The starting design is a 72-residue minibinder that lays two helices against a phosphopantetheine-binding protein from Angelakisella massiliensis.

Target sequence: MNPTADHRVMLEDICAIAARVCQAPEVAGQPDRNLYEDQLMDSLAFLQLLYTLEDRYGVEIYPTRLCQEDFASPRHIAALVERLRCQG

Starting design: SPALSREERRRLRRLRREAIIERYYEEEIAQLRAELERLERSGAPREEIEKARRRIARARQKFAELLEEAAQ

In silico complex, binder last:
Amino acid sequence: MNPTADHRVMLEDICAIAARVCQAPEVAGQPDRNLYEDQLMDSLAFLQLLYTLEDRYGVEIYPTRLCQEDFASPRHIAALVERLRCQG
Amino acid sequence: SPALSREERRRLRRLRREAIIERYYEEEIAQLRAELERLERSGAPREEIEKARRRIARARQKFAELLEEAAQ
Repeated sequence: MNPTADHRVMLEDICAIAARVCQAPEVAGQPDRNLYEDQLMDSLAFLQLLYTLEDRYGVEIYPTRLCQEDFASPRHIAALVERLRCQG
Repeated sequence: SPALSREERRRLRRLRREAIIERYYEEEIAQLRAELERLERSGAPREEIEKARRRIARARQKFAELLEEAAQ
């Protein structure tokens, strides 16, 4: 579905975004880091993440329609963004 | 409905984001205030009470930042 290079660039971007909003620079290199087990994601970081993703990828995210698993790691977040872009 | 203008779409996005930010902020502040009240009732050390107060102040600052970002 997505070109391999495009998916890799998105995952790298999302790792960087997650690292920034969680104030955890190490996350930039950790696509499978669980953002909730180490209490990296508080509710305000979560909102910053949502709006950054909306602006960067042109999607509209309604948090009441999603579950915490969708945001468990940068890889989960990338899968969410791809799902939203495909659903239109 | 016919296509909204770019300016109208930005305004609606801003209002939606402000509403969501407000809801999350109210819930977070309520939780932090409840914890501060618990510490005060239990006679917790001054340091713990001040830490709880700083958490409230930090949350208010972050809310203001998010609201400013949404207004752009």

All structures here are modelled, and every effect on binding comes from a calculation rather than an experiment.

On the binder's first helix, Arg16 and Arg17 form salt bridges with the target's acidic patch at Glu54 and Asp55, and Arg16 also reaches target Ile61 and Tyr62. Binder Ile20, Ile21 and Tyr24 cover a hydrophobic surface of target Pro63, Tyr51, Phe46 and Leu47, while binder Glu28 hydrogen-bonds to target Ser43. From the second helix, Lys62 and Leu66 rest against target Leu44.

## Design 1: Y24E/E65Q

Binder Tyr24 lies against target Phe46 and Leu47, while Glu65, on the second helix, has no steady partner. Replacing both is predicted to boost binding greatly, and this becomes the working design.

Glu24 keeps the Leu47 contact, and Gln65 grazes target Gln48. The binder shifts: its Arg16 lets go, its Ile20 meets target Leu47, and its Lys62 hydrogen-bonds to the backbone of target Val21. Its Glu28 also ends up near target Asp42, a like charge. Removing the bulky ring may allow this new seating, though neither replacement is tested alone.

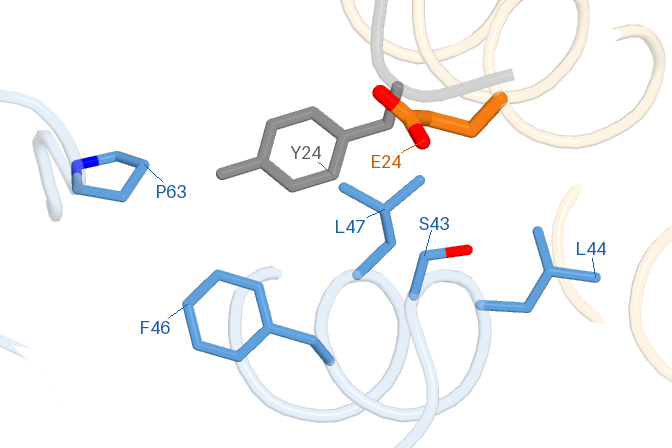
Y24E, with the old side chain in gray, the new one in orange, and target residues including Phe46 and Leu47 in blue. In every panel, a dashed line is a polar contact in that particular model; the description keeps to bonds found in a majority of the models.

## Design 2: R17F/L66V

Binder Arg17 lies on target Tyr51 and pairs with Glu54 and Asp55; binder Leu66 contacts target Leu44, Leu47 and Gln48. Predicted binding is sharply reduced.

In a shifted pose, Phe17 meets target Leu47, Gln48 and Tyr51, while the shorter Val66 misses Leu47. Binder Arg10 and Arg13 take over target Asp55, but apparently cannot make up for the lost salt bridges and packing.

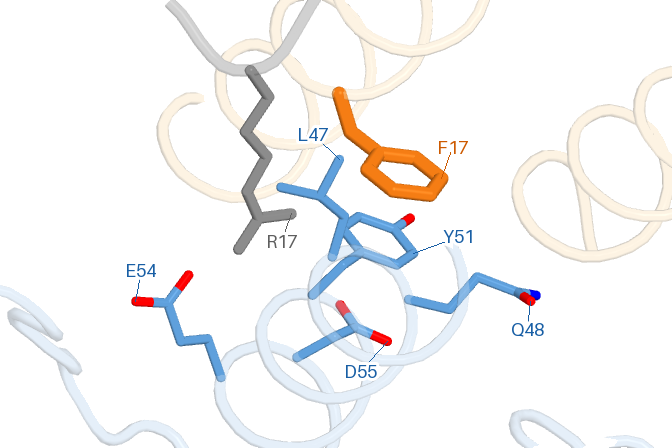
R17F beside target Tyr51, Glu54 and Asp55.

## Design 3: E28Y/K62M

Binder Glu28 hydrogen-bonds to target Ser43 near Asp42, and binder Lys62 to the backbone of target Val21; both touch target Leu44. The pair is predicted to be very harmful.

No reliable pose emerges. Methionine's side chain cannot donate lysine's hydrogen bond, a plausible cost, although the large tyrosine may contribute.

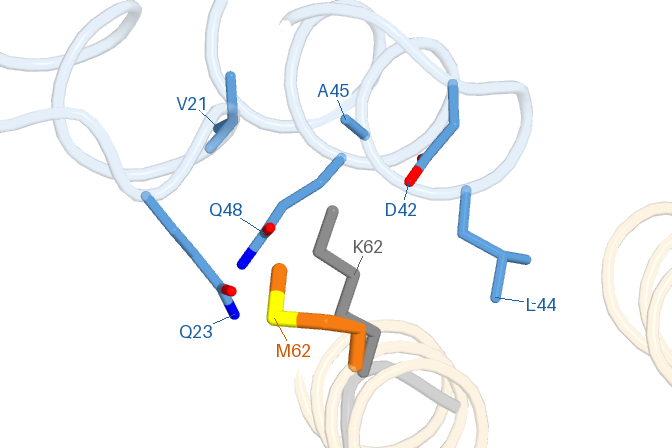
K62M laid onto the working design's pose, near target Val21, Leu44 and Gln48.

## Design 4: E27A/E28H

On the first helix, Glu27 makes no lasting target contact, while Glu28 sits by target Asp42, Ser43 and Leu44. These replacements are predicted to improve binding, and both join the working design.

His28 keeps the Leu44 contact without the Ser43 hydrogen bond, and Ala27 has no steady partner. Removing negative charge near Asp42 probably relieves repulsion, but the credit cannot be divided between them.

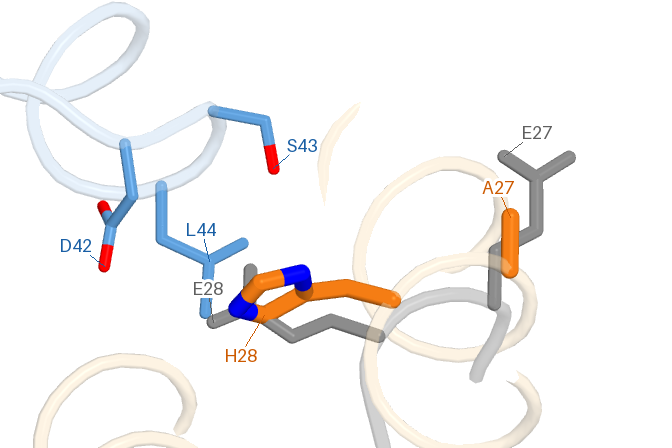
E27A/E28H with target Asp42, Ser43 and Leu44.

## Design 5: K62M/E68R

Binder Lys62 now hydrogen-bonds to target Gln48 as well as Val21 and leans on Leu44; binder Glu68 has no regular contact. The change is predicted to impair binding severely.

The variant cannot be placed with confidence. Loss of the lysine's hydrogen bonds is again a likely cause.

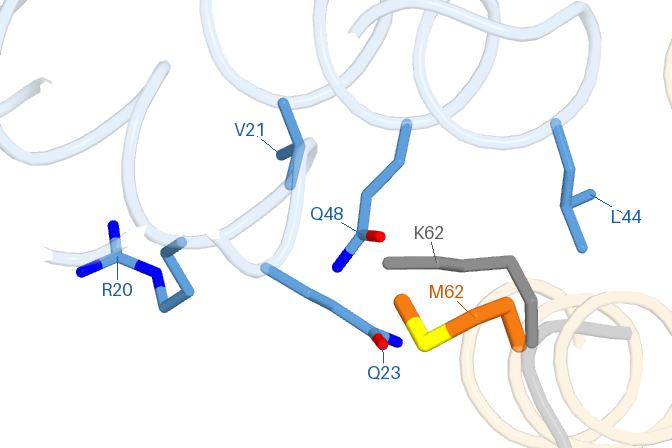
K62M among target Val21, Leu44 and Gln48.

## Design 6: R17E/F63A

Binder Arg17 bridges to target Glu54 and Asp55, whereas Phe63, on the second helix, only brushes target Leu44. Predicted binding falls far below that of the working design.

The pose is uncertain, but a glutamate facing the acidic patch would be expected to repel it. Losing Phe63 might also loosen the binder's own core.

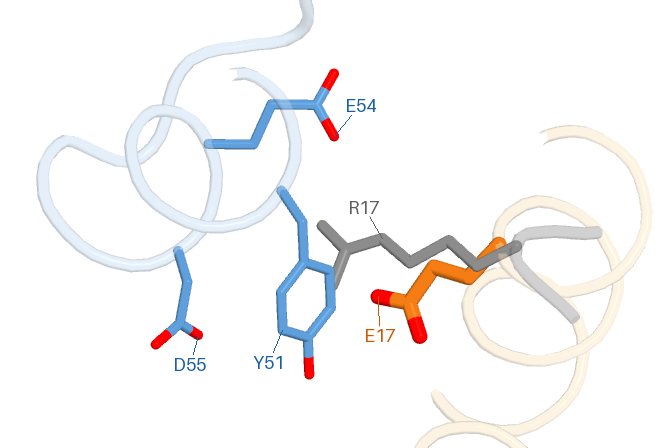
R17E with target Tyr51, Glu54 and Asp55.

## Design 7: A59S/L66Y

On the second helix, Ala59 lightly touches target Leu44, and Leu66 nestles among target Leu44, Leu47 and Gln48. This combination is predicted to diminish binding greatly.

No dependable arrangement is found. Tyrosine may be too large and polar for the leucine's place, though the serine's share is unknown.

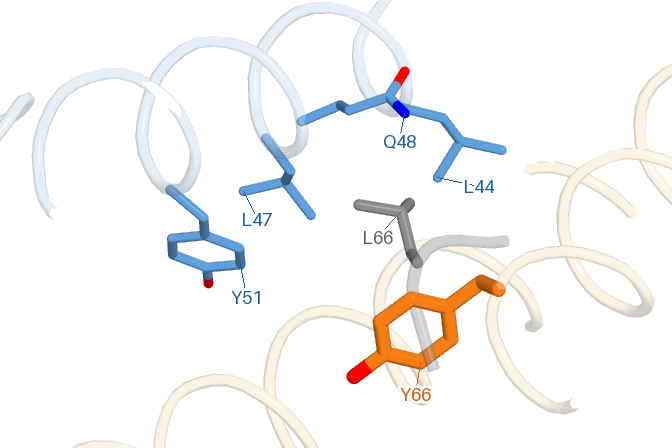
L66Y laid onto the working design's pose, with target Leu44, Leu47 and Gln48.

## Design 8: E24L/H28K

In the working design, Glu24 hydrogen-bonds to target Ser43 and touches Leu47, while binder His28 rests on target Leu44. The replacements are predicted to be strongly harmful.

Without a trustworthy pose, contacts do not explain the loss. Adding hydrophobic surface near target Leu47 and positive charge near Asp42 looks reasonable, yet the calculation disfavors the combination.

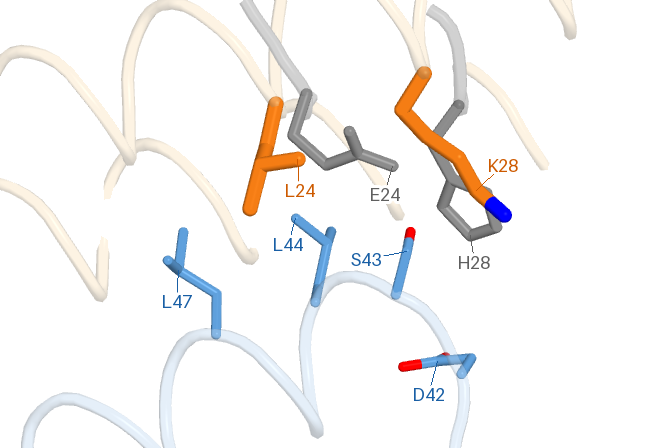
E24L/H28K beside target Asp42, Ser43, Leu44 and Leu47.

## Design 9: R17A/L66I

Binder Arg17 engages target Tyr51 and the acidic patch, and binder Leu66 covers target Leu44 and Leu47. Predicted binding is much reduced.

The binder's placement is unresolved. Alanine cannot form salt bridges, and isoleucine, which branches closer to the backbone, may fit less well than leucine.

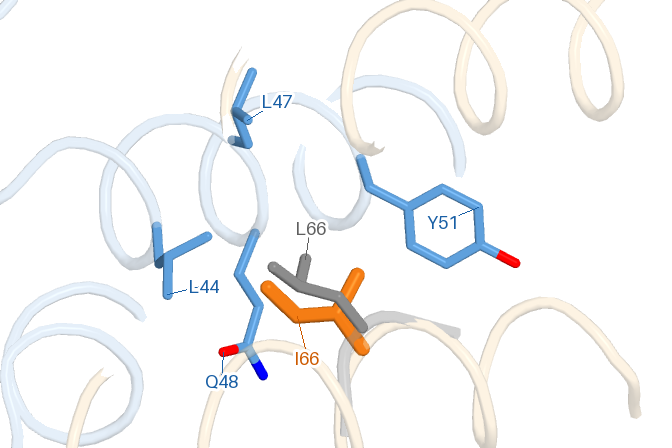
L66I with target Leu44, Leu47 and Gln48.

## Design 10: I21T/R58Q

Binder Ile21 sits against target Tyr51, and Arg58, on the second helix, against target Gln23. Together the replacements are predicted to impair binding heavily.

Thr21 hydrogen-bonds to Tyr51 and touches target Leu47, while Gln58 has no steady partner. The pose shifts, restoring binder Arg16's original contacts but pulling binder Tyr25 and His28 off target Leu44. The added polar contacts seem a poor exchange for the lost packing.

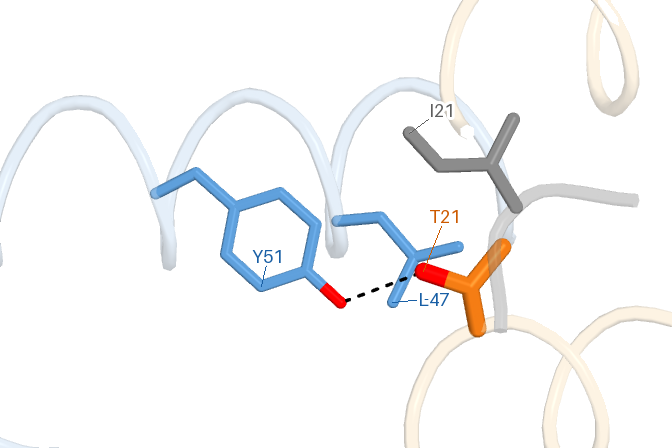
I21T next to target Leu47 and Tyr51.

## Design 11: L66F/E69K

Binder Leu66 lies on target Leu44 and Leu47; a turn along, Glu69 forms a salt bridge with target Arg20 and a hydrogen bond with Gln48. The pair is predicted to be highly harmful.

Modelling gives no convincing pose. Lysine would put like charge beside Arg20, and phenylalanine may crowd the leucine's site.

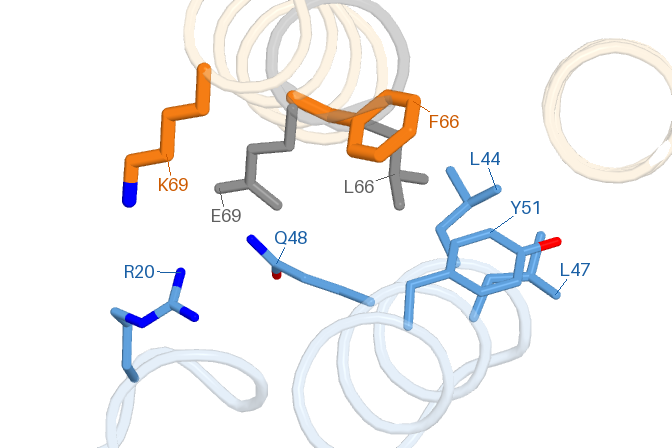
L66F/E69K laid onto the working design's pose, near target Arg20, Leu44 and Gln48.

## Design 12: E35R/K62M

Glu35, on the first helix, has no stable target contact, while binder Lys62 bonds to target Val21 and Gln48. Predicted binding drops steeply.

The pose again stays undefined. K62M has now fared badly with three different companions, which points to the lysine without isolating it.

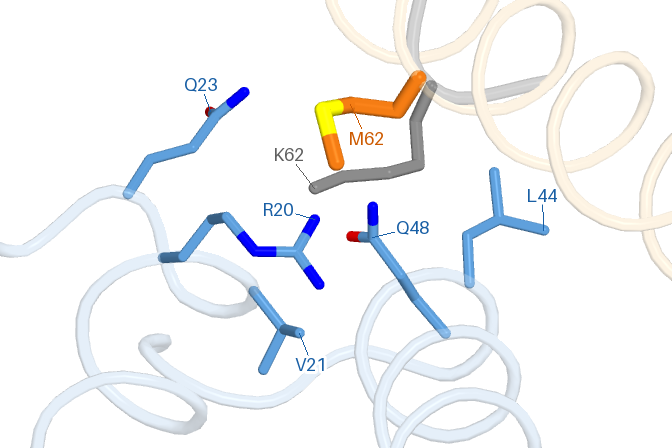
K62M laid onto the working design's pose, with target Val21, Gln23 and Gln48.

## Design 13: R17H/L66F

Binder Arg17 reaches across target Tyr51 to Glu54 and Asp55, and binder Leu66 meets target Leu44, Leu47 and Gln48. These replacements are predicted to diminish binding markedly.

No pose is secure enough to interpret. Histidine is shorter than arginine and mostly neutral, so it probably forfeits the salt bridges; the ring at 66 may add to the cost.

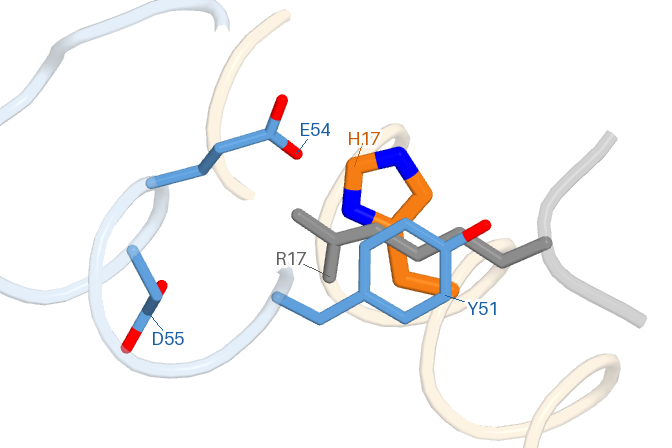
R17H near target Tyr51, Glu54 and Asp55.

## Design 14: E24Y/H28E

Binder Glu24, on target Ser43 and Leu47, and binder His28, on target Leu44, revert to their starting identities. The reversal is predicted to impair binding greatly.

Tyr24 contacts target Phe46, Leu47 and Pro63, and Glu28 bonds to Ser43. The binder shifts, regaining its Arg16 contacts but losing the bond from its Lys62 to target Val21. This suggests that positions 24 and 28 help set the pose, since Ala27 and Gln65 remain and do not hold it.

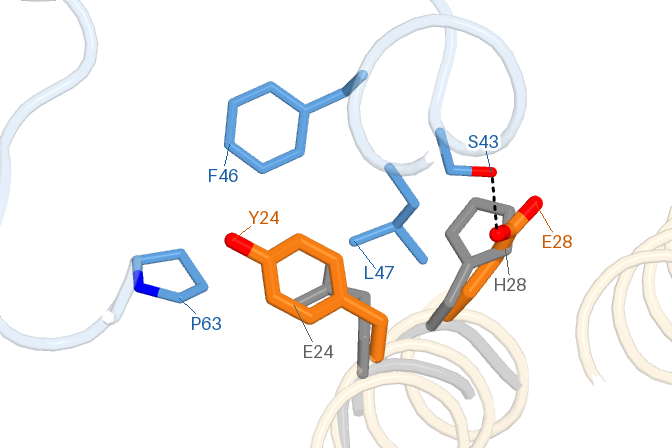
E24Y/H28E, with the old binder laid onto the new pose beside target Ser43, Phe46, Leu47 and Pro63.

## Design 15: E24A/R55K

Binder Glu24 hydrogen-bonds to target Ser43, and Arg55, on the second helix, has no consistent partner. Predicted binding is essentially unchanged, and the working design stays as it is.

Ala24 only skims target Ser43, Leu44 and Leu47, and Lys55 grazes target Gln39. Unless Lys55 compensates, the glutamate's hydrogen bond appears dispensable, so the earlier gain may owe more to removing tyrosine than to adding glutamate.

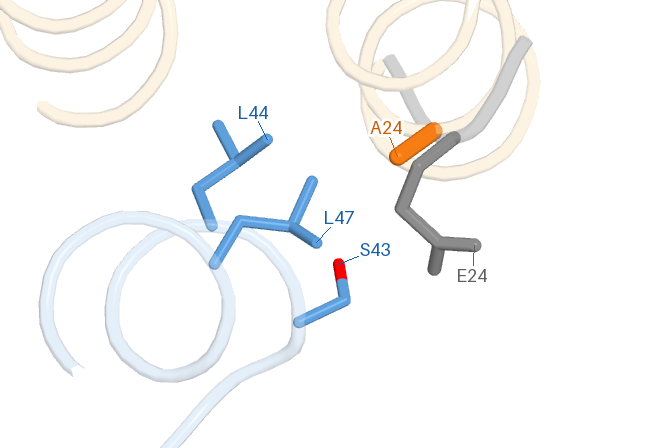
E24A with target Ser43, Leu44 and Leu47.

## Design 16: I21L/E69I

Binder Ile21 contacts target Tyr51, while binder Glu69 pairs with target Arg20 and Gln48. The change is predicted to be very harmful.

No credible pose results. Isoleucine cannot make Glu69's polar contacts, and leucine's different shape may suit Tyr51 less well.

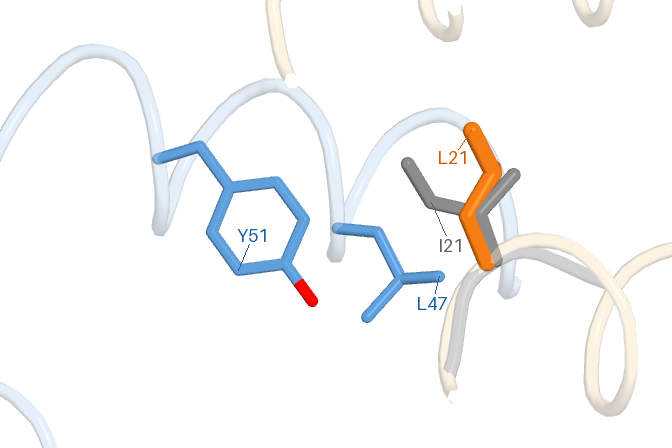
I21L laid onto the working design's pose, beside target Leu47 and Tyr51.

## What the target wants

The best overall is design 4, which carries Y24E/E27A/E28H/E65Q. It has a confidently modelled interface and is predicted to bind far better than the start.

Final design: SPALSREERRRLRRLRREAIIEREYEAHIAQLRAELERLERSGAPREEIEKARRRIARARQKFAQLLEEAAQ

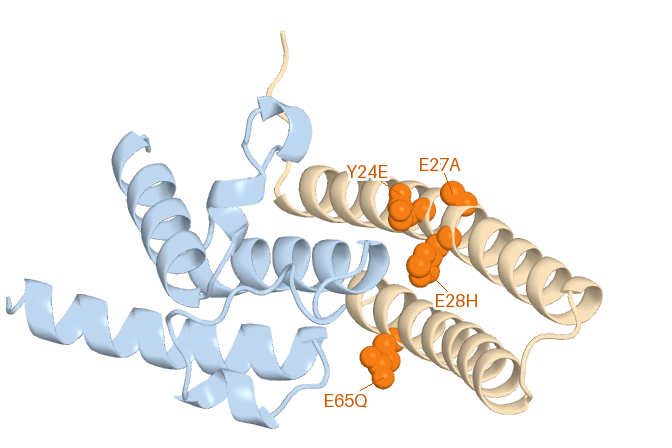
The final complex, with the target pale blue, the binder pale orange and side chains that differ from the start as orange spheres.

The predictions favor a binder that covers target Leu44, Leu47 and Tyr51, here with its Ile20, Ile21, Tyr25, His28 and Leu66. Polar anchors flank this center: arginine at 17 for target Glu54 and Asp55, lysine at 62 for the target's Val21 backbone and Gln48, and glutamate at 69 for target Arg20. Binder position 24 accepts glutamate or alanine, and positions 27 and 28 do better with their pair of acids removed.

The predictions disfavor tyrosine at 24, leucine at 24 combined with lysine at 28, aromatic or beta-branched residues at 66, threonine or leucine at 21, and the loss of any polar anchor. Because every replacement comes in a pair, these single-position preferences remain inferences.